Nanobody mutations at a Roadblock/LC7 family protein interface

The target, a Roadblock/LC7 family protein from Nitrososphaeria: MDFEELCNKILEVDPHVRFTGVLDSKGDLVIEKNRDNVTLLNEQEVKMSIHYTFERWTRLQNLSYKFGKEKLSVTEYENVILISIQFGKNLFLLSTDPNIDYMNIISKTKTIIAELQN

The starting binder, a nanobody (VHH): EVQLVESGGGVVQPGRSLRLSCAASGFTISLSSMHWVRQAPGKGLEWIGNIYLTGNQKYNPSLKSLVTISRDDSTNTLYLQMNSLRAEDTAIYYCARRYYRSNGNPLANIDSWGKGTLVTVSS

A model of the two together, with the target as the first chain:
């Protein structure tokens, strides 16, 4: 799968999508894209956010023998919504403007991931 | 094969309204960003606006009050509603698909264009 193509395509899903990225199983952000080069976080703050995202994701995998695979995680902040979707061994990351209805964005993202995997 | 076919153009009087249609085939219209673009005689391309995969729209600020873009997913058809038409709205109107986002330029990465439909606003 072409992760750059995936990230670029998801940025086109909705004008409220700010950031797309792919986090691998080693904790590396292997690709990232931003809408119009405008970012909420600087480089060091992105690294911090990725570190905490990876820690949450990998620690909860210890319970996957009971819970099954993680499908979706959403965290709503006052100034941003963070969304992660597991696909294969990777975590797809996207962020949006706050206070929006993000379910259609998630649905379109899942559809595109499925089409690109086949 | 991706095809976009515009229709609904013609001669209209100033002040009237007109709806253009774009029939899409070879892809699912709700899985691509769909755009309307026009070219007046002797002028360059002017981006009118787009509809995102989610159905949210964005418009050229100079045209925002005059146009509405919509999409019917069941018929795979894109629409452009134009109101209060003026002589300066005379142009060939194109339907276009953008595969993925490019920075800044609304016309970048357009990968498919229709043949266009001519709208003439004349008394």
């Amino acid at each position: 799968m072409d992760f750059e193509e995936l990230c670029n395509k998801i940025l086109e899903v909705d004008p409220h999508v700010r950031f797309t990225g792919v986090l691998d199983s080693k904790g590396d952000l292997v690709i990232e894209k931003n809408r119009d080069n405008v970012t909420l976080l600087n480089e060091q703050e992105v690294k911090m956010s990725i570190h905490y995202t990876f820690e949450r994701w990998t620690r909860l995998q210890n319970l996957s023998y009971k819970f099954g695979k993680e499908k979706l995680s959403v965290t709503e902040y006052e100034n941003v919504i963070l969304i992660s979707i597991q696909f294969g061994k990777n975590l797809f990351l996207l962020s949006t403007d706050p206070n929006i209805d993000y379910m259609n964005i998630i649905s379109k993202t899942k559809t595109i991931i499925a089409e690109l995997q086949n | 094969e991706v095809q976009l076919v515009e229709s609904g153009g013609g001669v209209v009087q100033p002040g009237r309204s007109l709806r253009l249609s774009c029939a899409a085939s070879g892809f699912t219209i709700s899985l691509s960003s769909m755009h309307w673009v026009r070219q007046a005689p002797g002028k360059g391309l002017e981006w009118i606006g787009n509809i995102y995969l989610t159905g949210n729209q964005k418009y050229n600020p100079s045209l925002k009050s005059l146009v509405t873009i919509s999409r019917d997913d069941s018929t795979n058809t894109l629409y452009l509603q134009m109101n209060s038409l003026r002589a300066e709205d005379t142009a060939i109107y194109y339907c276009a698909r953008r595969y993925y986002r490019s920075n800044g330029n609304p016309l970048a990465n357009i990968d498919s264009w229709g043949k266009g439909t001519l709208v003439t606003v004349s008394s």

The site comprised the target's first helix from E5 to V13, the following loop at D14 to H16, a second loop at R35 and D36, and the C-terminal helix from N104 to E115. The binder's CDR1 lay against both helices, CDR2 sat over target E12 to P15, and CDR3 reached from the first helix to target D36. Residues are numbered sequentially along each chain, without an antibody numbering scheme. Every structure and binding effect described here was computed, and none was measured. Each candidate was made from, and compared with, the incumbent, meaning the best design up to that point.

The first candidate carried L31→Q in CDR1. The leucine had rested on target T111, with its backbone hydrogen-bonded to target K9. The mutation was predicted to be severely damaging. No reliable complex emerged, so the new contacts were unknown, but a polar amide may have been a poor substitute at a small nonpolar contact.

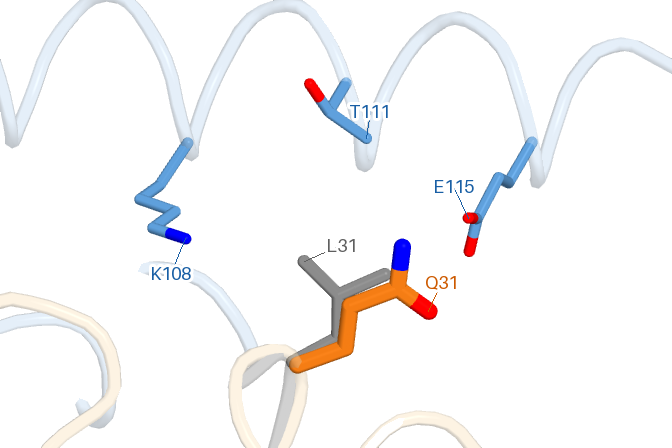
L31→Q overlaid on the earlier pose near target K108, T111 and E115, with the old side chain gray, the new one orange and target residues blue. The close-ups each come from a single predicted structure, whose polar contacts are dashed; the text counts only contacts that most of the models share.

L53→Y + T54→S altered the tip of CDR2. Both original residues made backbone hydrogen bonds with target V13. L53 also lay against target V13 and K108, while T54 hydrogen-bonded to target D14 and touched N104 and I105. This candidate scored far below the incumbent and could not be placed with confidence. Tyrosine's bulk, the loss of threonine's methyl group, or both may have spoiled a close fit.

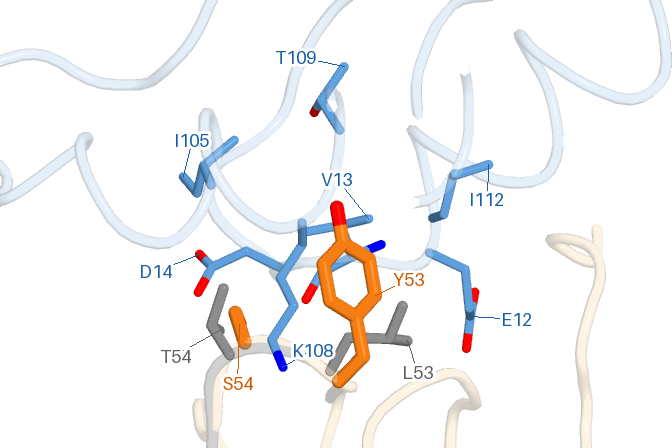
L53→Y + T54→S overlaid on the earlier pose beside target V13, D14, I105 and K108.

L53→F + R98→K changed the same leucine along with the CDR3 arginine that formed a salt bridge with target E12. Predicted affinity fell steeply, and the binding geometry was uncertain. The mutations preserved hydrophobicity and charge, which suggested that shape mattered at one or both positions.

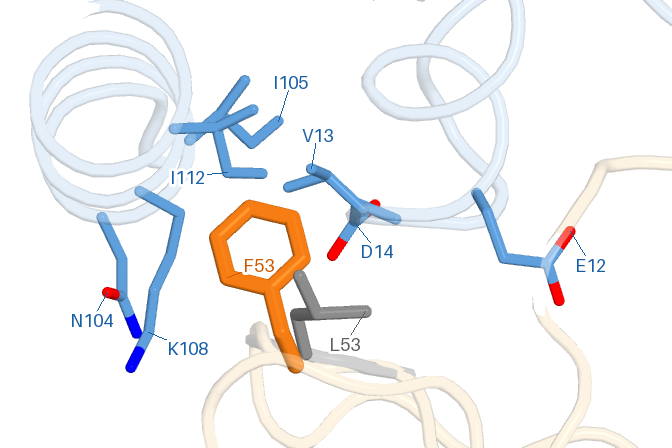
L53→F superimposed on the earlier pose near target V13, K108 and I112.

N50→H + Y52→H put two histidines into CDR2. N50 had no persistent target contact, whereas Y52 lay across target E12, V13, D14 and P15. The pair was predicted to be strongly deleterious and gave no dependable pose. A smaller, more polar ring may have covered that stretch poorly, although H50 could also have been responsible.

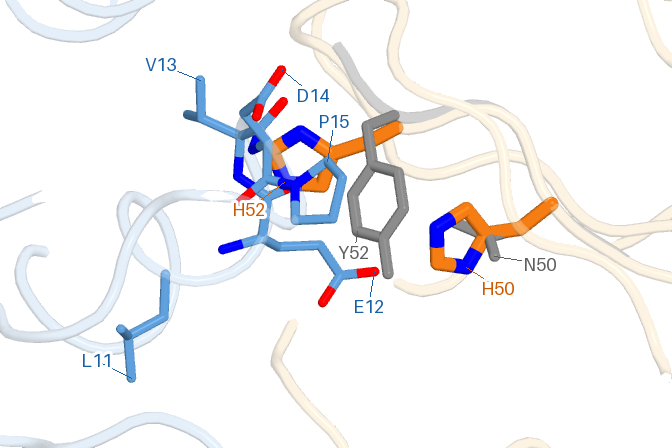
N50→H + Y52→H overlaid on the earlier pose along target L11 to P15.

Y52→K replaced only that tyrosine over target E12 to P15. The candidate was predicted to bind much more weakly, and its placement was unresolved. Despite the acidic target residues nearby, a flexible positive side chain apparently could not stand in for a broad, flat ring.

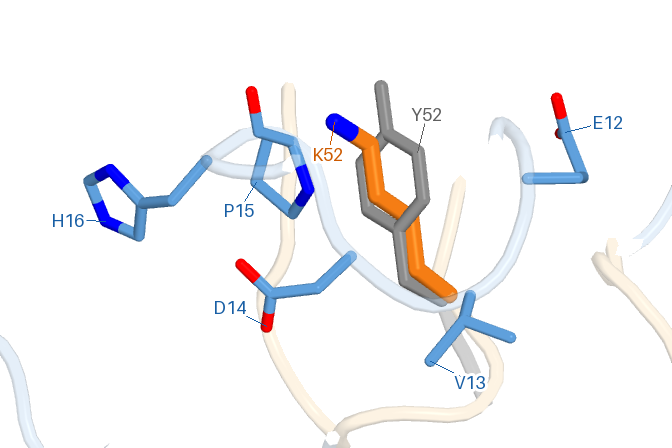
Y52→K superimposed on the earlier pose along target E12 to H16.

Y52→F + Y99→R removed the hydroxyl from the same ring and replaced a CDR3 tyrosine that touched target E5 and K9 and hydrogen-bonded to E5. The combination was predicted to be neutral, and the incumbent stayed. F52 retained the contacts with target E12 to P15, and R99 formed a salt bridge with target E5. The ring at position 52 seemed to matter more than its hydroxyl, though the two mutations might have offset each other.

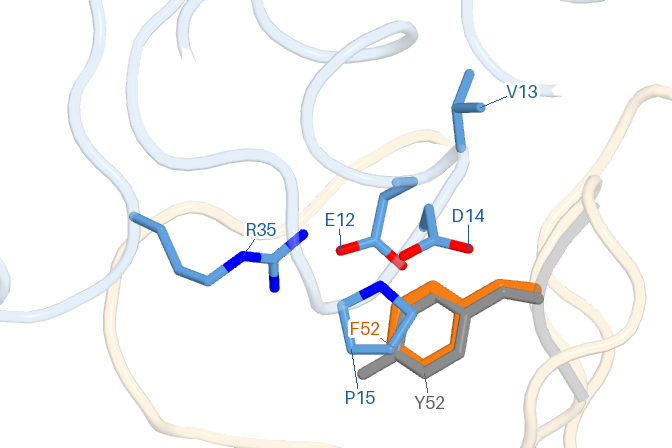
Y52→F with target E12 to P15 and R35.

T54→Y + Y100→G enlarged the residue lodged among target V13, D14, N104 and I105, and removed a CDR3 ring that rested on target N8. It scored far below the incumbent, with no trustworthy model of the complex. Crowding at position 54 was a plausible cause, as was a looser CDR3 once it contained another glycine.

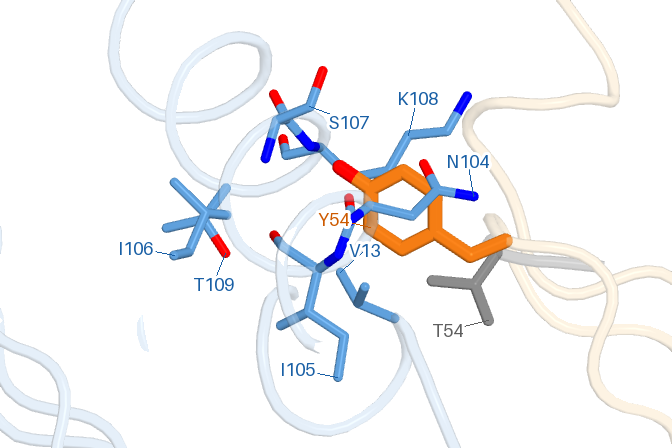
T54→Y overlaid on the earlier pose near target V13 and N104 to T109.

Y99→L exchanged the tyrosine that lay on target E5 and K9, and hydrogen-bonded to E5, for a smaller aliphatic residue. Predicted affinity rose, and this candidate became the incumbent. L99 only grazed target K9 and E12, but binder R101 and N103 gained hydrogen bonds to the backbones of target L11 and D36, respectively. The benefit may have been indirect, with leucine letting the rest of CDR3 settle against the target.

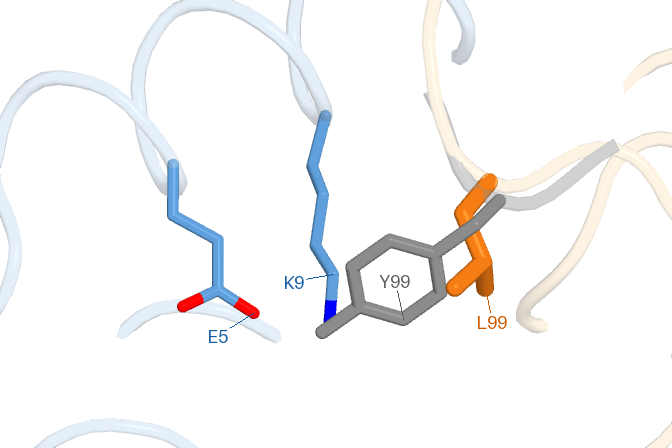
Y99→L beside target E5 and K9.

On that background, T54→H + Y100→F changed the threonine bonded to target D14 and the tyrosine now touching target E5 and N8. The pair was predicted to be highly damaging, and no pose could be assigned confidently. Histidine's ring in the confined threonine site seemed the likelier cause, but neither mutation was tested alone.

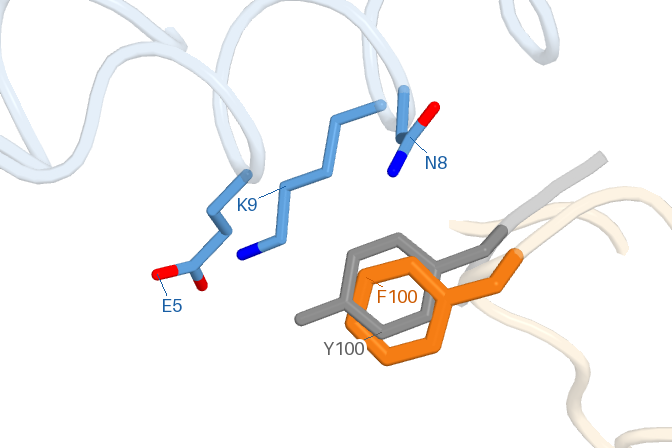
Y100→F superimposed on the earlier pose near target E5, N8 and K9.

N50→T + Y100→R replaced an asparagine in marginal contact with target E12 and the same tyrosine on target E5 and N8. Predicted affinity fell. T50 made no lasting contact, and R100 lay against target N8 and K9. Among other shifts, binder R101 gained a salt bridge with target D36, but the hydrogen bonds to the target backbone that had arrived with L99 disappeared. Their loss may have outweighed the gains.

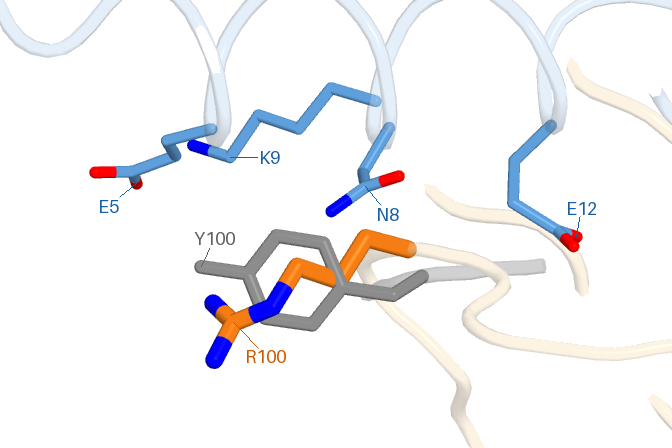
Y100→R with target E5, N8, K9 and E12.

Y100→R + R101→Y swapped neighboring CDR3 residues. Y100 had touched target E5 and N8, while R101 had contacted target L11 and R35 and hydrogen-bonded to the backbones of L11 and D14. The swap was predicted to be beneficial and was carried forward with L99. R100 rested on target N8. Y101 lay against target L11, E12 and R35, made a backbone-to-backbone hydrogen bond with N8, and bonded to the backbone of D36. Binder R98 also gained packing against target E12. The ring probably suited the space between helix and loop, though its contribution was not isolated.

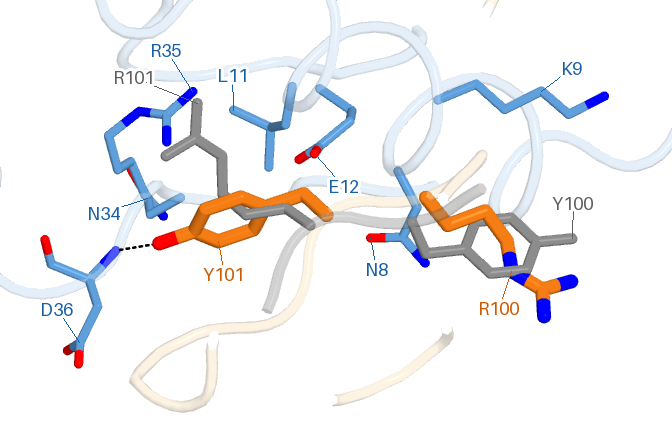
Y100→R + R101→Y among target N8, L11, E12, R35 and D36.

N56→K + R100→H changed a CDR2 asparagine that hydrogen-bonded to target D14 and touched P15, together with the arginine on target N8. The candidate scored below the incumbent. K56 touched target P15 and H16 without bonding to D14, and H100 spread over target E5, N8 and K9. The added contacts may have been worth less than the lost hydrogen bond or the arginine's charge.

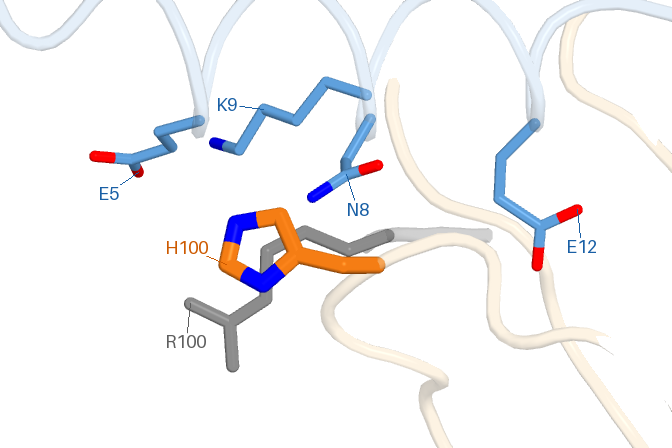
R100→H beside target E5, N8, K9 and E12.

Y52→L + L53→I replaced the ring over target E12 to P15 and moved the branch point of the side chain against target V13 and K108. Binding was predicted to be far weaker, with no reliable pose. As with the earlier CDR2 mutations, side-chain shape appeared to matter, and hydrophobicity alone did not seem sufficient.

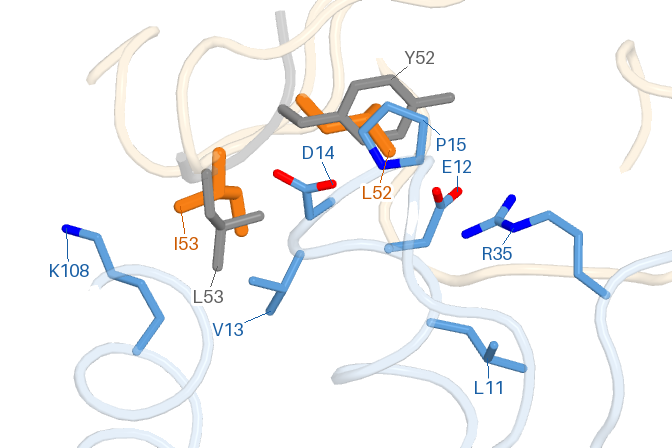
Y52→L + L53→I with target L11 to P15, R35 and K108.

L99→Y restored the starting tyrosine where leucine only brushed target K9 and E12. The reversion was predicted to be strongly deleterious. Y99 recovered its hydrogen bond to target E5 and its packing on E5 and K9, so the contacts did not explain the loss. The ring may have imposed a cost on the loop's conformation.

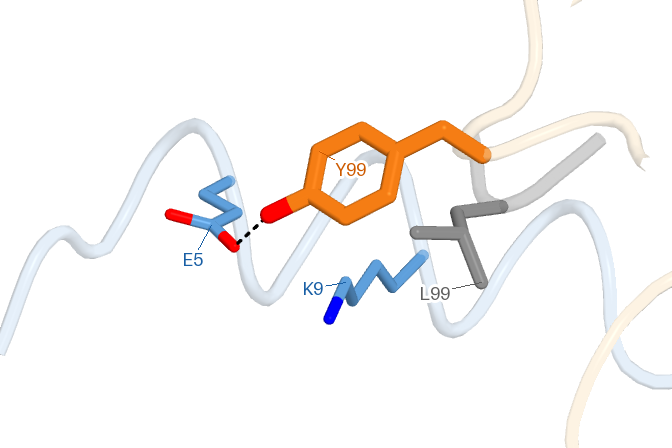
L99→Y beside target E5 and K9.

L99→Y + N103→S combined that reversion with shortening a CDR3 asparagine that touched target D36 and hydrogen-bonded to its backbone. This candidate scored below the incumbent. Y99 now made only slight contact with target K9, and S103 touched target D36 without the hydrogen bond. Given the preceding result, the tyrosine was the more likely liability.

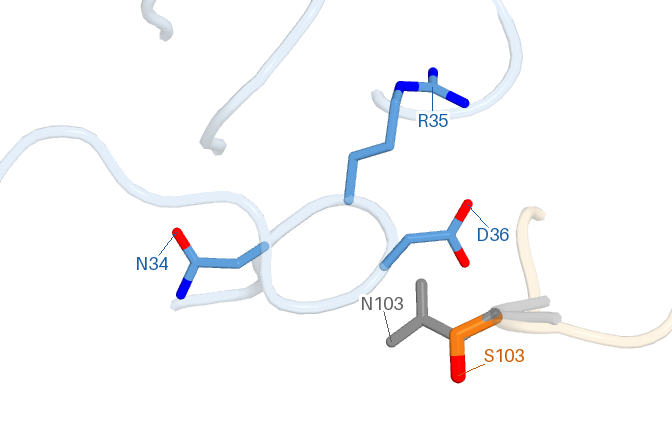
N103→S near target N34, R35 and D36.

N103→S + G104→S changed the same asparagine and the adjacent binder glycine, which scarcely reached target D36. The candidate was predicted to bind more tightly and became the incumbent. S103 kept only a faint contact, but S104 lay against target D36 and hydrogen-bonded to it through both backbone and side chain. Binder Y101 gained a further bond to that aspartate. This cluster of donors probably explained the gain, although S104 was never tested without S103.

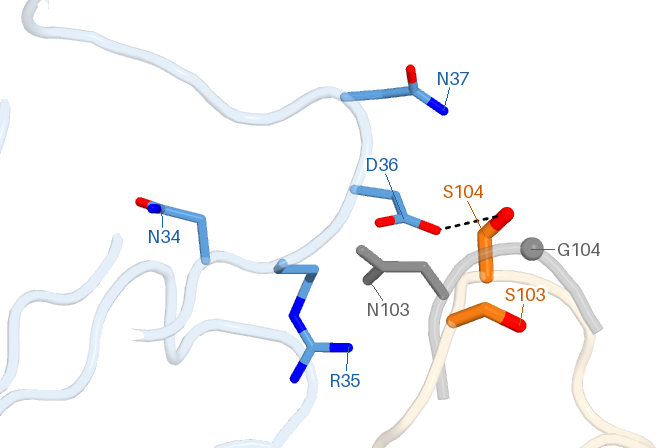
N103→S + G104→S along target N34 to N37.

L53→A + L99→Y trimmed the leucine lying on target V13 and K108 and replaced the one skimming target K9 and E12. Predicted affinity fell sharply. A53 kept its backbone bond and contact with target V13 but no longer reached K108. Binder T54 traded packing on target V13 for a hydrogen bond, and binder R71 came close to the like-charged target K108. Y99 hydrogen-bonded to target E5 and K9. Poorer CDR2 packing may have contributed, but the tyrosine alone had already been very costly in a similar background.

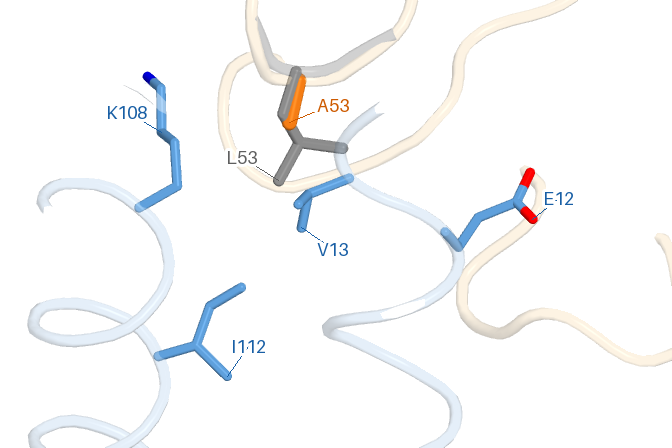
L53→A with target E12, V13, K108 and I112.

The best design overall carried Y99→L + Y100→R + R101→Y + N103→S + G104→S, all in CDR3. It scored far above the starting design, and its interface was predicted with confidence.

Its sequence: EVQLVESGGGVVQPGRSLRLSCAASGFTISLSSMHWVRQAPGKGLEWIGNIYLTGNQKYNPSLKSLVTISRDDSTNTLYLQMNSLRAEDTAIYYCARRLRYSSSNPLANIDSWGKGTLVTVSS

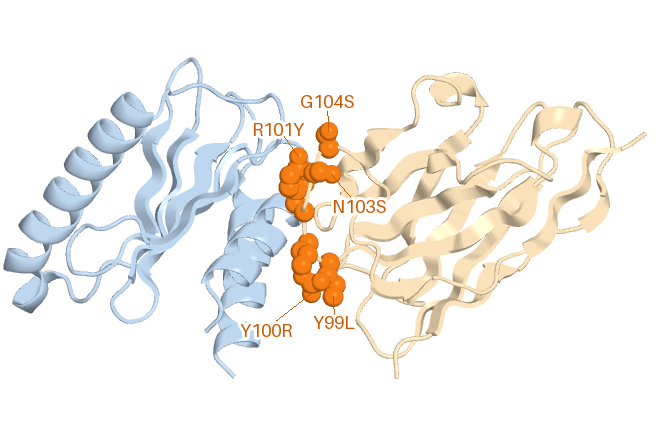
The final complex, with the target pale blue, the binder pale orange and the side chains that differ from the start shown as orange spheres.

The predictions favored keeping the binder's original hold on target E12 to P15. That meant a six-membered aromatic ring at binder position 52, leucine at 53 against target V13 and K108, and compact hydrogen-bonding residues, T54 and N56, at target D14. Binder S33 and R98 engaged target E12, and binder L31 supplied a nonpolar contact with target T111. Glutamine at 31 and lysine at 52 were strongly disfavored on their own. So was every candidate that altered 53 or 54, although each of those carried two mutations.

In CDR3, the predictions favored leucine at 99, arginine at 100 paired with tyrosine at 101, and serines at 103 and 104. In the final model, R100 formed a salt bridge with target E5 despite lying near the positive K9, Y101 spanned target L11 and R35, and both Y101 and S104 hydrogen-bonded to target D36. The predictions argued against tyrosine at 99, even where it made more direct contacts, and preferred a loop that fitted as a whole between the target's first helix and D36.